User: The target is DNA polymerase-3 subunit epsilon from Paenibacillus.

Target sequence: MVDDDKIGSSGWLQRLRAKAGWMEKSSLKQRAQPPRQERSQSVYRSSHLHSEGARQAYERSIAKEKGKAQQGKNRSDLLDIPLNELPVVVIDLETTGFEPYADEIISIGARKITGISWEPEESSVMYELLNPGMQIPAHIEYLTGISNDDVAHAPDVGAGLSRFIGFVDNRLIIAHASGHDKAFLRNALWRYHRHTWRYRMLDTMLVARWLYPEQKELDLDTLAQMHHIEIERRHHALHDAKATGELWILFVEKAMKRRVTTLREMYMYLSRY

Starting minibinder sequence: DDDDDDDDSDFWRRRRRYMRRFLIESERDTLEEALEILGEDSDDDDGDDDELEEFIEEVLEKLKEL

The predicted pose of the binder on its target:
Amino acid sequence: MVDDDKIGSSGWLQRLRAKAGWMEKSSLKQRAQPPRQERSQSVYRSSHLHSEGARQAYERSIAKEKGKAQQGKNRSDLLDIPLNELPVVVIDLETTGFEPYADEIISIGARKITGISWEPEESSVMYELLNPGMQIPAHIEYLTGISNDDVAHAPDVGAGLSRFIGFVDNRLIIAHASGHDKAFLRNALWRYHRHTWRYRMLDTMLVARWLYPEQKELDLDTLAQMHHIEIERRHHALHDAKATGELWILFVEKAMKRRVTTLREMYMYLSRY
Amino acid sequence: DDDDDDDDSDFWRRRRRYMRRFLIESERDTLEEALEILGEDSDDDDGDDDELEEFIEEVLEKLKEL
Repeated sequence: MVDDDKIGSSGWLQRLRAKAGWMEKSSLKQRAQPPRQERSQSVYRSSHLHSEGARQAYERSIAKEKGKAQQGKNRSDLLDIPLNELPVVVIDLETTGFEPYADEIISIGARKITGISWEPEESSVMYELLNPGMQIPAHIEYLTGISNDDVAHAPDVGAGLSRFIGFVDNRLIIAHASGHDKAFLRNALWRYHRHTWRYRMLDTMLVARWLYPEQKELDLDTLAQMHHIEIERRHHALHDAKATGELWILFVEKAMKRRVTTLREMYMYLSRY
Repeated sequence: DDDDDDDDSDFWRRRRRYMRRFLIESERDTLEEALEILGEDSDDDDGDDDELEEFIEEVLEKLKEL
């Protein structure tokens, strides 16, 4: 690992470009190999008109989404924390179906990890059953083991989300297939609390895809089996979150062996692979 | 009708389709986060790092393809 305080150049960018040429054995480059304009012109200007217009359009779109992220707490605070000290919360949700605008959250499982260690306190674990205000379809009752009777007297979704907000605090959120969890949480947080999504989130499927590029199946069961992680009850939010957290700890250890030591670096590698 | 009962047998097919959609959203989120980070580095840079501009372009092209 080369220090990021190298002269005038971003250390993570140099490491990322070095990795693009070969597997995980990076070597640092001092600076751009060809000087100057010819290289920039040959790559950049050959698609100048289209690339520039596309870049401007996407930069406007990104500025819009950045406004949402800038309202989030602790954005820069997490990026440069070493992975082996990074405070995270691993989560899993159970829902009445697959459509965030038509379906509801019925269970939240969440557990705190700092670095590569589970936090030991009872308060570091959250498990909620929630009343969705609608019937749970029979397929979902069968799949999750959560009946309509189980949630009839549970707190409503808004109350559970209030506790979730406090539980997550300023931590990175980890989930397996996190697009599902994000879609439901973002929609529900806005509906119940007008709470704008401001969390950083990382998908253990994407991390696995980076770490195991030849692995075709990245579902939780397959990855857990590969690593001899037992899941006591699949489709139980707390048990699935625990398995995801065990994967995350292993992935942090593997990332660090590859000289990926911060969340910033992790995002750069995931964006490339 | 019998088609309603067949929805039970198609549950896993629908789930797989939604999981693929959610993976694409995770990829989009990751690329957007990377662009935010790169934008912050561009503001702090010396302004002559062609590697940063090239990486930004690569991320933008991937995001456009999603």

Advisor: All structures here are computed, and every effect on binding is a judgment from a model's assessment of the predicted interface, not a measurement.

User: The first candidate is L23→Y/G39→E, both in the binder's first helix. L23 rests against target L206, while G39 has no steady contact. What happens?

Advisor: The pair is predicted to improve binding, and this candidate becomes the parent. The pose shifts, and Y23 reaches target M205 as well as L206 and hydrogen-bonds to R209. E39 finds no steady partner. The larger ring may cover this greasy patch better, though the two substitutions cannot be separated.

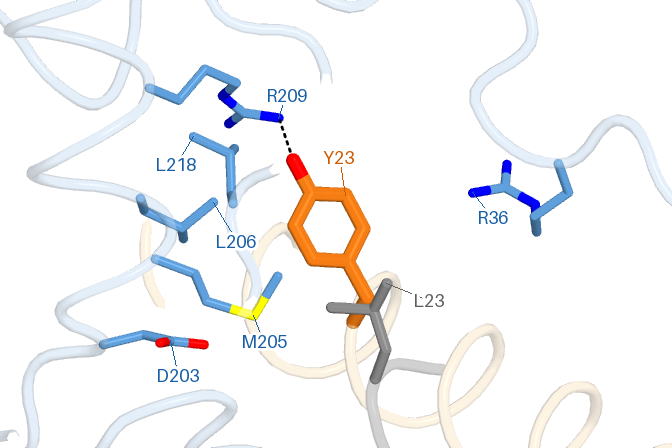
L23→Y near target M205, L206 and R209, with the old side chain gray, the new one orange and target residues blue. Only one of the repeated predictions is pictured each time, with dashes for its possible hydrogen bonds; only those that persist from model to model count as bonds in the text.

User: What about D7→E/D29→L? D7 has no lasting contact, and D29 forms a salt bridge with target K182.

Advisor: Predicted affinity decreases sharply, and no reliable pose emerges. Leucine cannot pair with a lysine's charge, so losing that bridge is a plausible cause.

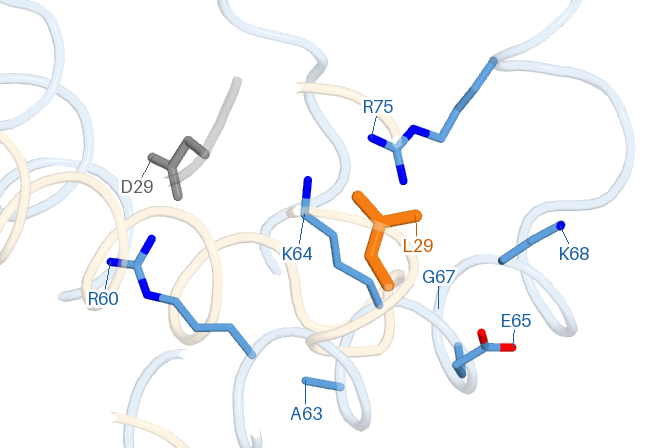
D29→L, overlaid on the parent's pose, near target R60, K64 and K68.

User: And F22→W/D29→F? F22 lies against target G179, H180 and A183, and D29 again starts out paired with K182.

Advisor: This is a far poorer predicted binder. W22 adds target P100 to its contacts, and F29 leans on G179 and K182 without a salt bridge. Both candidates that remove D29 fare badly, suggesting its charge matters, although each carries a second substitution.

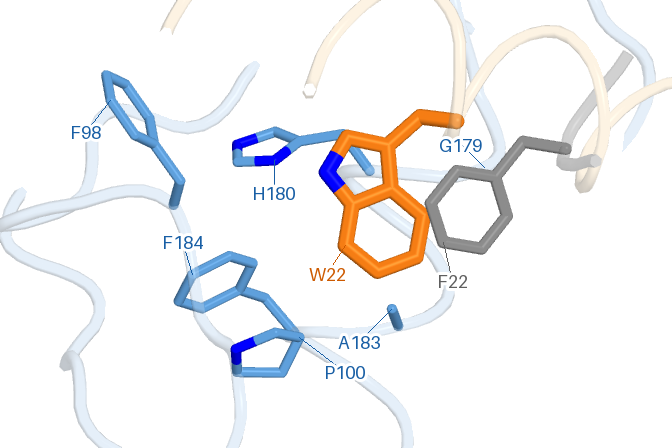
F22→W beside target P100, G179, H180 and A183.

User: How does Y23→M/E57→D fare? Y23 touches target M205, L206 and R209, while E57, in the binder's second helix, has no steady partner.

Advisor: Predicted affinity is about the same, so the parent stays. M23 keeps the contacts with target M205 and L206 but loses the hydrogen bond, and D57 remains free. Reaching both hydrophobic residues may matter more than bonding to R209.

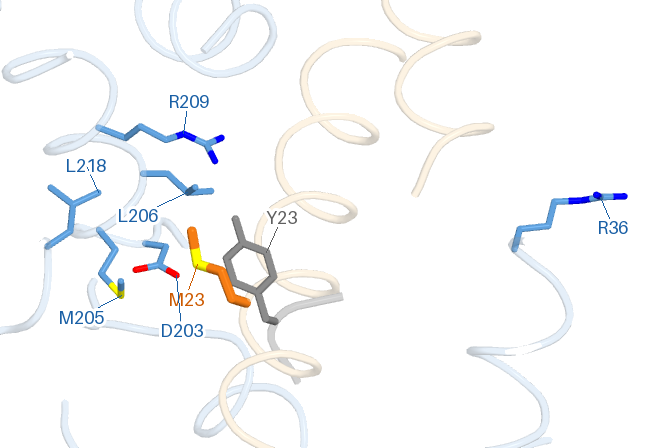
Y23→M near target M205, L206 and R209.

User: Next is R15→K/E25→A. R15 lies against target F98, and E25 makes no regular contact.

Advisor: Predicted binding hardly changes, and neither substitution is kept. K15 still meets target F98, and A25 has no partner. Either long, positive side chain seems able to rest on that ring.

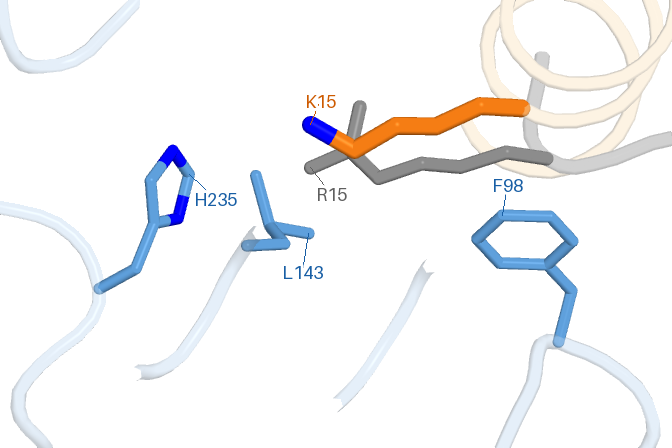
R15→K with target F98, L143 and H235.

User: What do the charge reversals R14→E/E40→R do? R14 only grazes target F98, and E40 has no stable contact.

Advisor: They leave predicted affinity essentially level. E14 still just brushes target F98, while R40 gains a salt bridge to D77. An exposed ion pair may earn little because water competes for both charges.

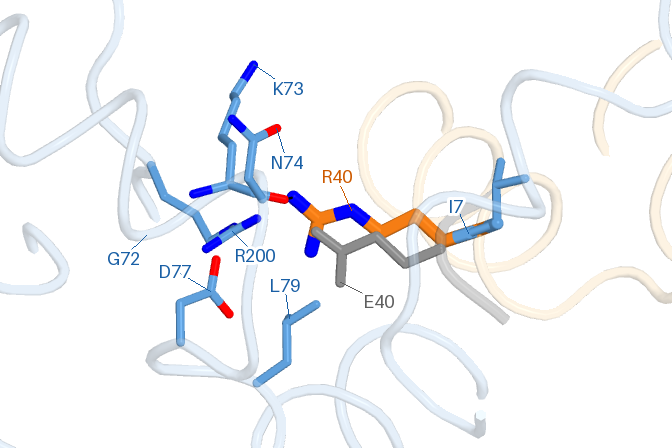
E40→R near target K73, N74 and D77.

User: And R20→T/R28→N? Neither arginine holds a steady contact with the target.

Advisor: The pair is predicted to impair binding severely. In the shifted pose T20 has no partner and N28 merely skims target W12, so the contacts do not explain the loss. Threonine and asparagine favor helices less than arginine does, which might unsettle the first helix.

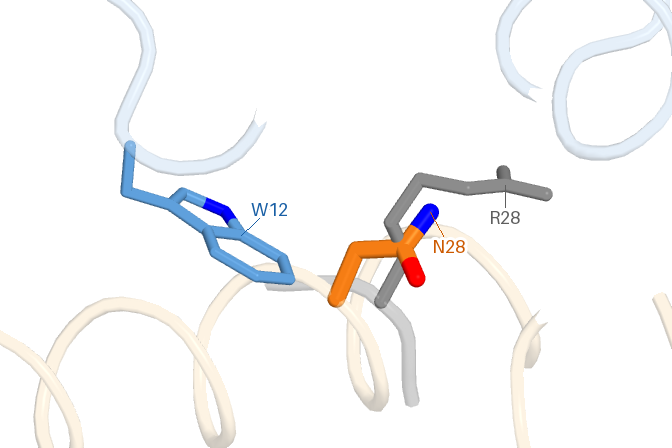
R28→N near target W12, with the parent overlaid on the new pose.

User: What about R15→K/F22→Y? R15 meets target F98, and F22 covers G179, H180 and A183.

Advisor: This is neither a better nor a poorer predicted binder, and the parent stays. K15 and Y22 preserve those contacts, and the new hydroxyl bonds to the backbone of target F98. The site appears to have room for tyrosine, without a clear gain here.

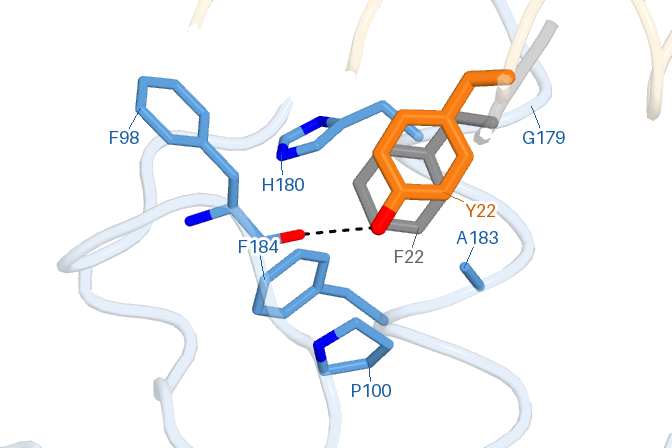
F22→Y among target F98, G179, H180 and A183.

User: R28→Y/E40→W puts aromatics at two positions lacking steady contacts. What is the result?

Advisor: Predicted affinity decreases greatly. Y28 settles against target I7 and W12, while W40 only brushes R39, S76 and R264. The pose shifts, and binder K62 loses its hydrogen bond to the backbone of target R272. The bulky rings may pull the binder away from a better fit.

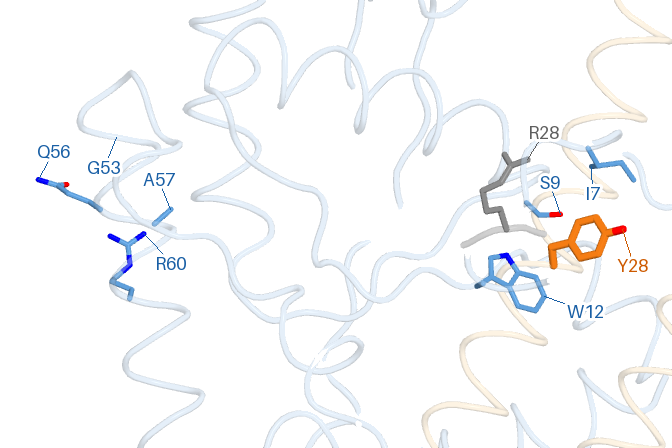
R28→Y near target I7, S9 and W12.

User: How about E61→D/L63→Y, near the end of the second helix? Neither residue regularly touches the target.

Advisor: It is a poorer predicted binder. The new residues make no steady contacts either, but binder F55 loses target M268, and binder K62 loses its bonds to the backbone of target S271 and R272. The effect looks indirect, perhaps through repositioning of this helix.

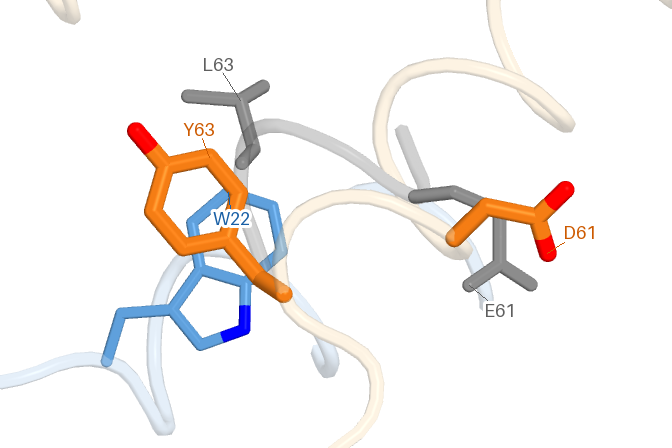
E61→D/L63→Y near target W22, with the parent overlaid on the new pose.

User: And E57→W/K62→H? E57 is unpartnered, while K62 hydrogen-bonds to the backbone of target S271 and R272.

Advisor: These are predicted to impair binding. W57 finds no partner, and H62 scarcely reaches target S271. Histidine probably lacks the length and steady positive charge that suit lysine to those backbone oxygens, though W57 may share the blame.

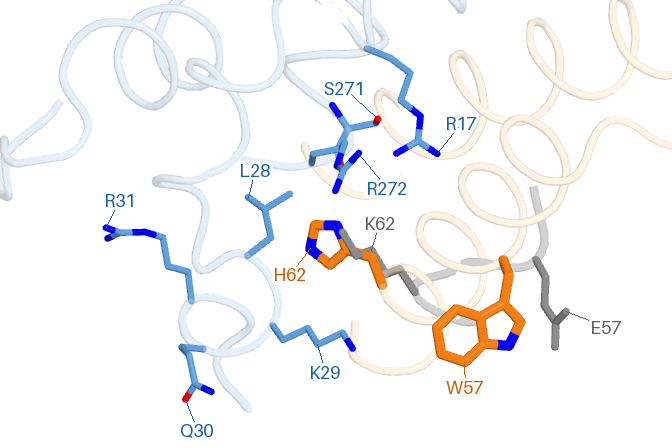
E57→W/K62→H with target R17, L28, S271 and R272.

User: Next comes S26→D/E33→D. S26 hydrogen-bonds to target D203. E33 forms salt bridges with target R75 and R200 and rests on Y267.

Advisor: A large decrease in predicted affinity follows. D26 bonds to target S178 and pairs with K182, but it sits close to the negative D203. D33 keeps target R200 and Y267 yet loses R75. Charge repulsion and shorter reach could both contribute.

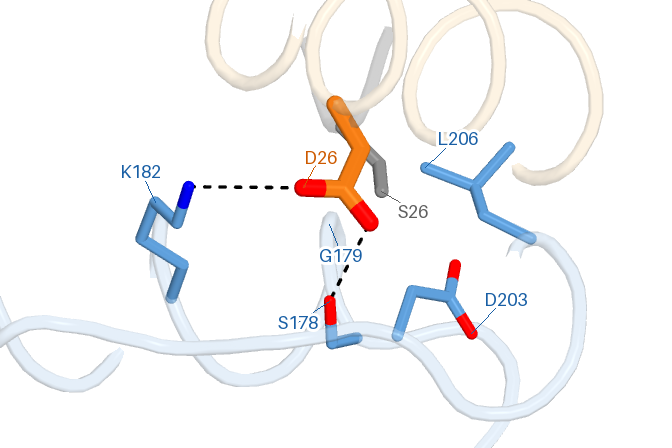
S26→D beside target S178, K182 and D203.

User: What of R20→W/S26→Q? R20 has no lasting contact, and S26 sits against target D203.

Advisor: This is a much poorer predicted binder, with no dependable pose to inspect. Glutamine may be too long for the space serine fills. However, R20 is also lost in another badly faring candidate, so the cause remains open.

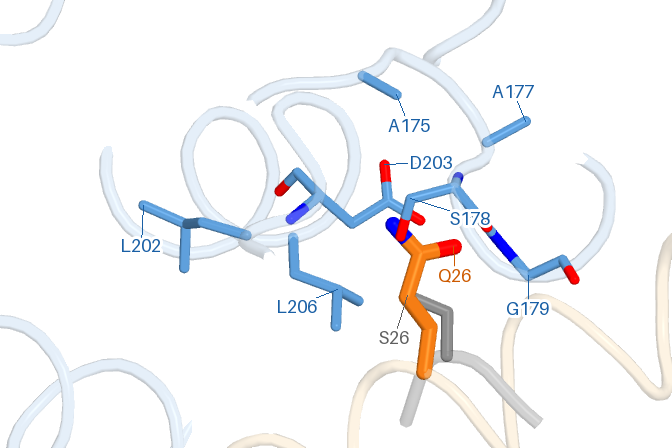
S26→Q, overlaid on the parent's pose, near target S178, G179 and D203.

User: And Y18→R/Y23→L? Y18 lies on target F98 and E99, hydrogen-bonding to the latter. Y23 touches target M205, L206 and R209.

Advisor: The pair is predicted to impair binding strongly, and the binder adopts a different pose. R18 stays by target F98 and forms a salt bridge with E99, but L23 leaves its patch for I7. The two rings may help hold the helix in place, which one added ion pair apparently cannot make up for.

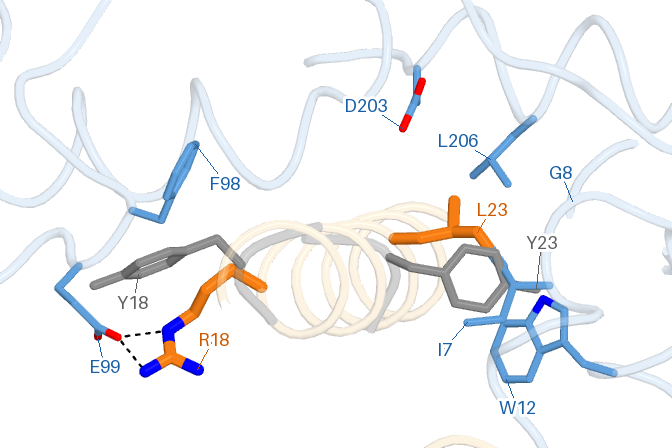
Y18→R/Y23→L with target I7, F98, E99 and L206, the parent overlaid on the new pose.

User: What does E54→Q/I56→T do? Both sit in the second helix without steady target contacts.

Advisor: Predicted affinity stays roughly where it is, and the parent is retained. Q54 lightly touches target W22 and T56 has no partner, so these positions seem to contribute little in this pose.

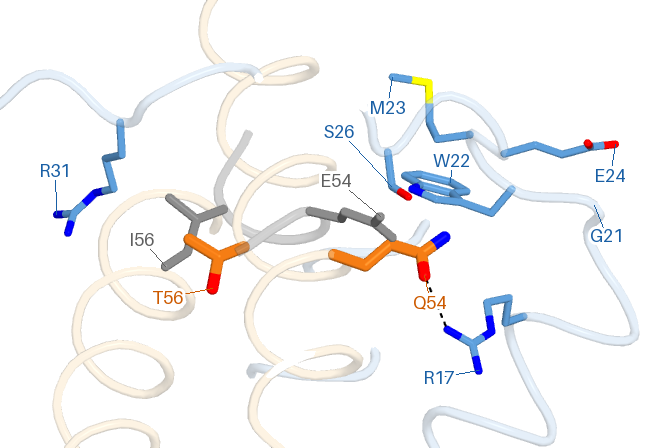
E54→Q/I56→T near target R17, W22 and R31.

User: How about D8→E/F22→V? D8 hydrogen-bonds to target H139, and F22 covers G179, H180 and A183.

Advisor: There is no appreciable change in predicted binding. E8 only grazes target H139, while V22 meets A177, G179 and H180. Binder Y18 moves from target E99 to H180, perhaps compensating for the missing ring. Position 22 evidently need not be aromatic.

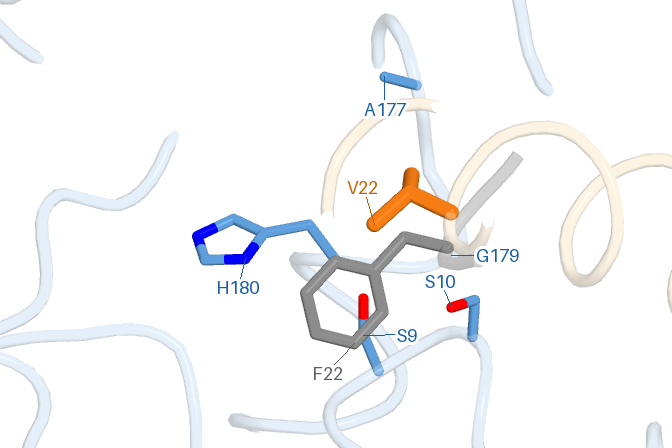
F22→V near target A177, G179 and H180, with the parent overlaid on the new pose.

User: And F22→Y/S42→L? F22 has those same three contacts, and S42, late in the first helix, has no steady one.

Advisor: Predicted affinity increases, making this the new parent. Y22 keeps those contacts and again bonds to the backbone of target F98, while L42 lies against target Y58. Since F22→Y gives no gain alongside R15→K, the new hydrophobic contact at 42 may make the difference, but neither substitution is tested alone.

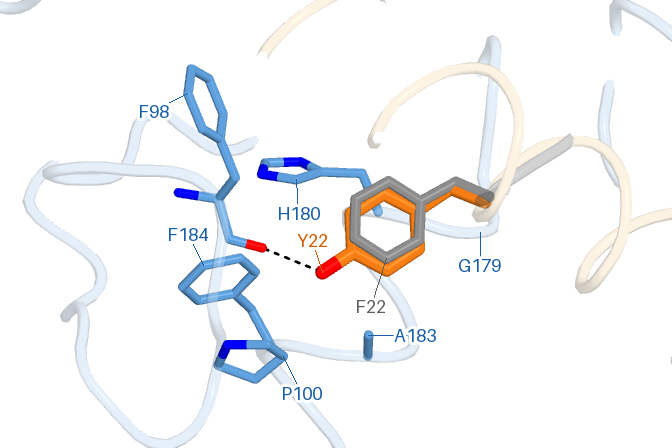
F22→Y among target F98, G179, H180 and A183, with the previous parent overlaid on the new pose.

User: What about E27→A/D46→N? E27 forms a salt bridge with target R209, and D46, in the binder's loop, has no regular partner.

Advisor: This is a poorer predicted binder than the new parent. A27 just brushes target L206, and N46 remains unengaged. Losing the charge pair with R209 is the likeliest reason.

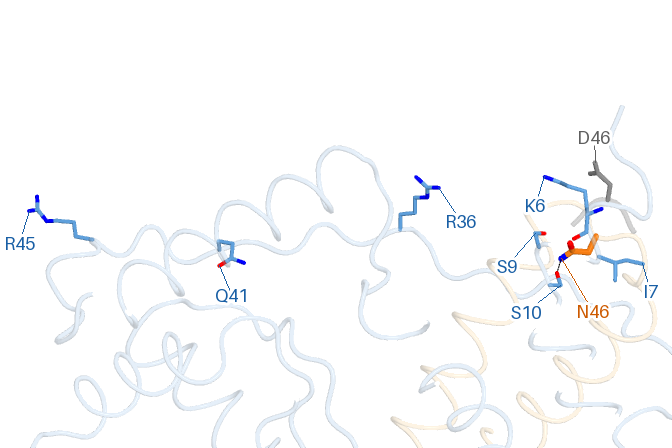
D46→N near target K6, S9 and R45.

User: Which design is best overall, and what does this target want?

Advisor: The best carries F22→Y/L23→Y/G39→E/S42→L. It is a far better predicted binder than the start, with a confidently modelled interface.

Final sequence: DDDDDDDDSDFWRRRRRYMRRYYIESERDTLEEALEILEEDLDDDDGDDDELEEFIEEVLEKLKEL

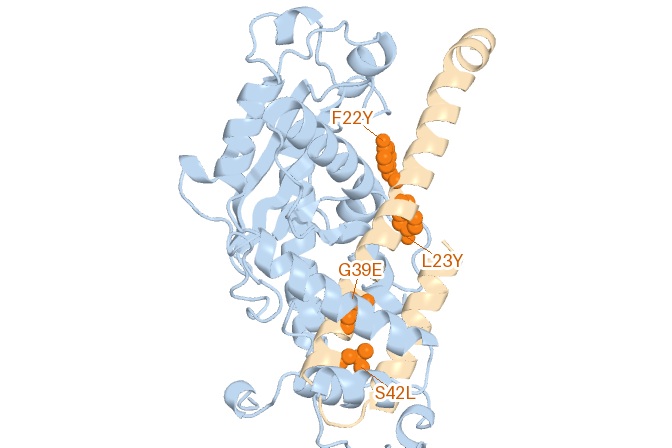
The final complex, with the target pale blue, the binder pale orange and side chains differing from the start as orange spheres.

The predictions favor a long first helix that matches hydrophobic patches with rings or other nonpolar side chains. Binder F11 and Y18 lie on target F98, and Y23 covers M205 and L206, where methionine also serves. Position 22 accepts tyrosine, phenylalanine or valine against target G179 and H180. Binder I37 and F55 flank target M268, and L42 meets Y58.

They also favor acids facing the target's basic residues: binder E27 with R209, D29 with K182, E33 with R200 and, in the final pose, E39 with R60. A small, neutral hydrogen-bond donor at 26 suits target D203, and lysine at 62 reaches the backbone of target S271 and R272.

Because the substitutions come in pairs, the cautions are inferences. The predictions argue against removing those charge pairs, putting an acid or a long side chain at 26, and replacing Y18 and Y23 together. They also discourage assuming that residues without steady contacts, such as binder R20, R28 and L63, are free to change.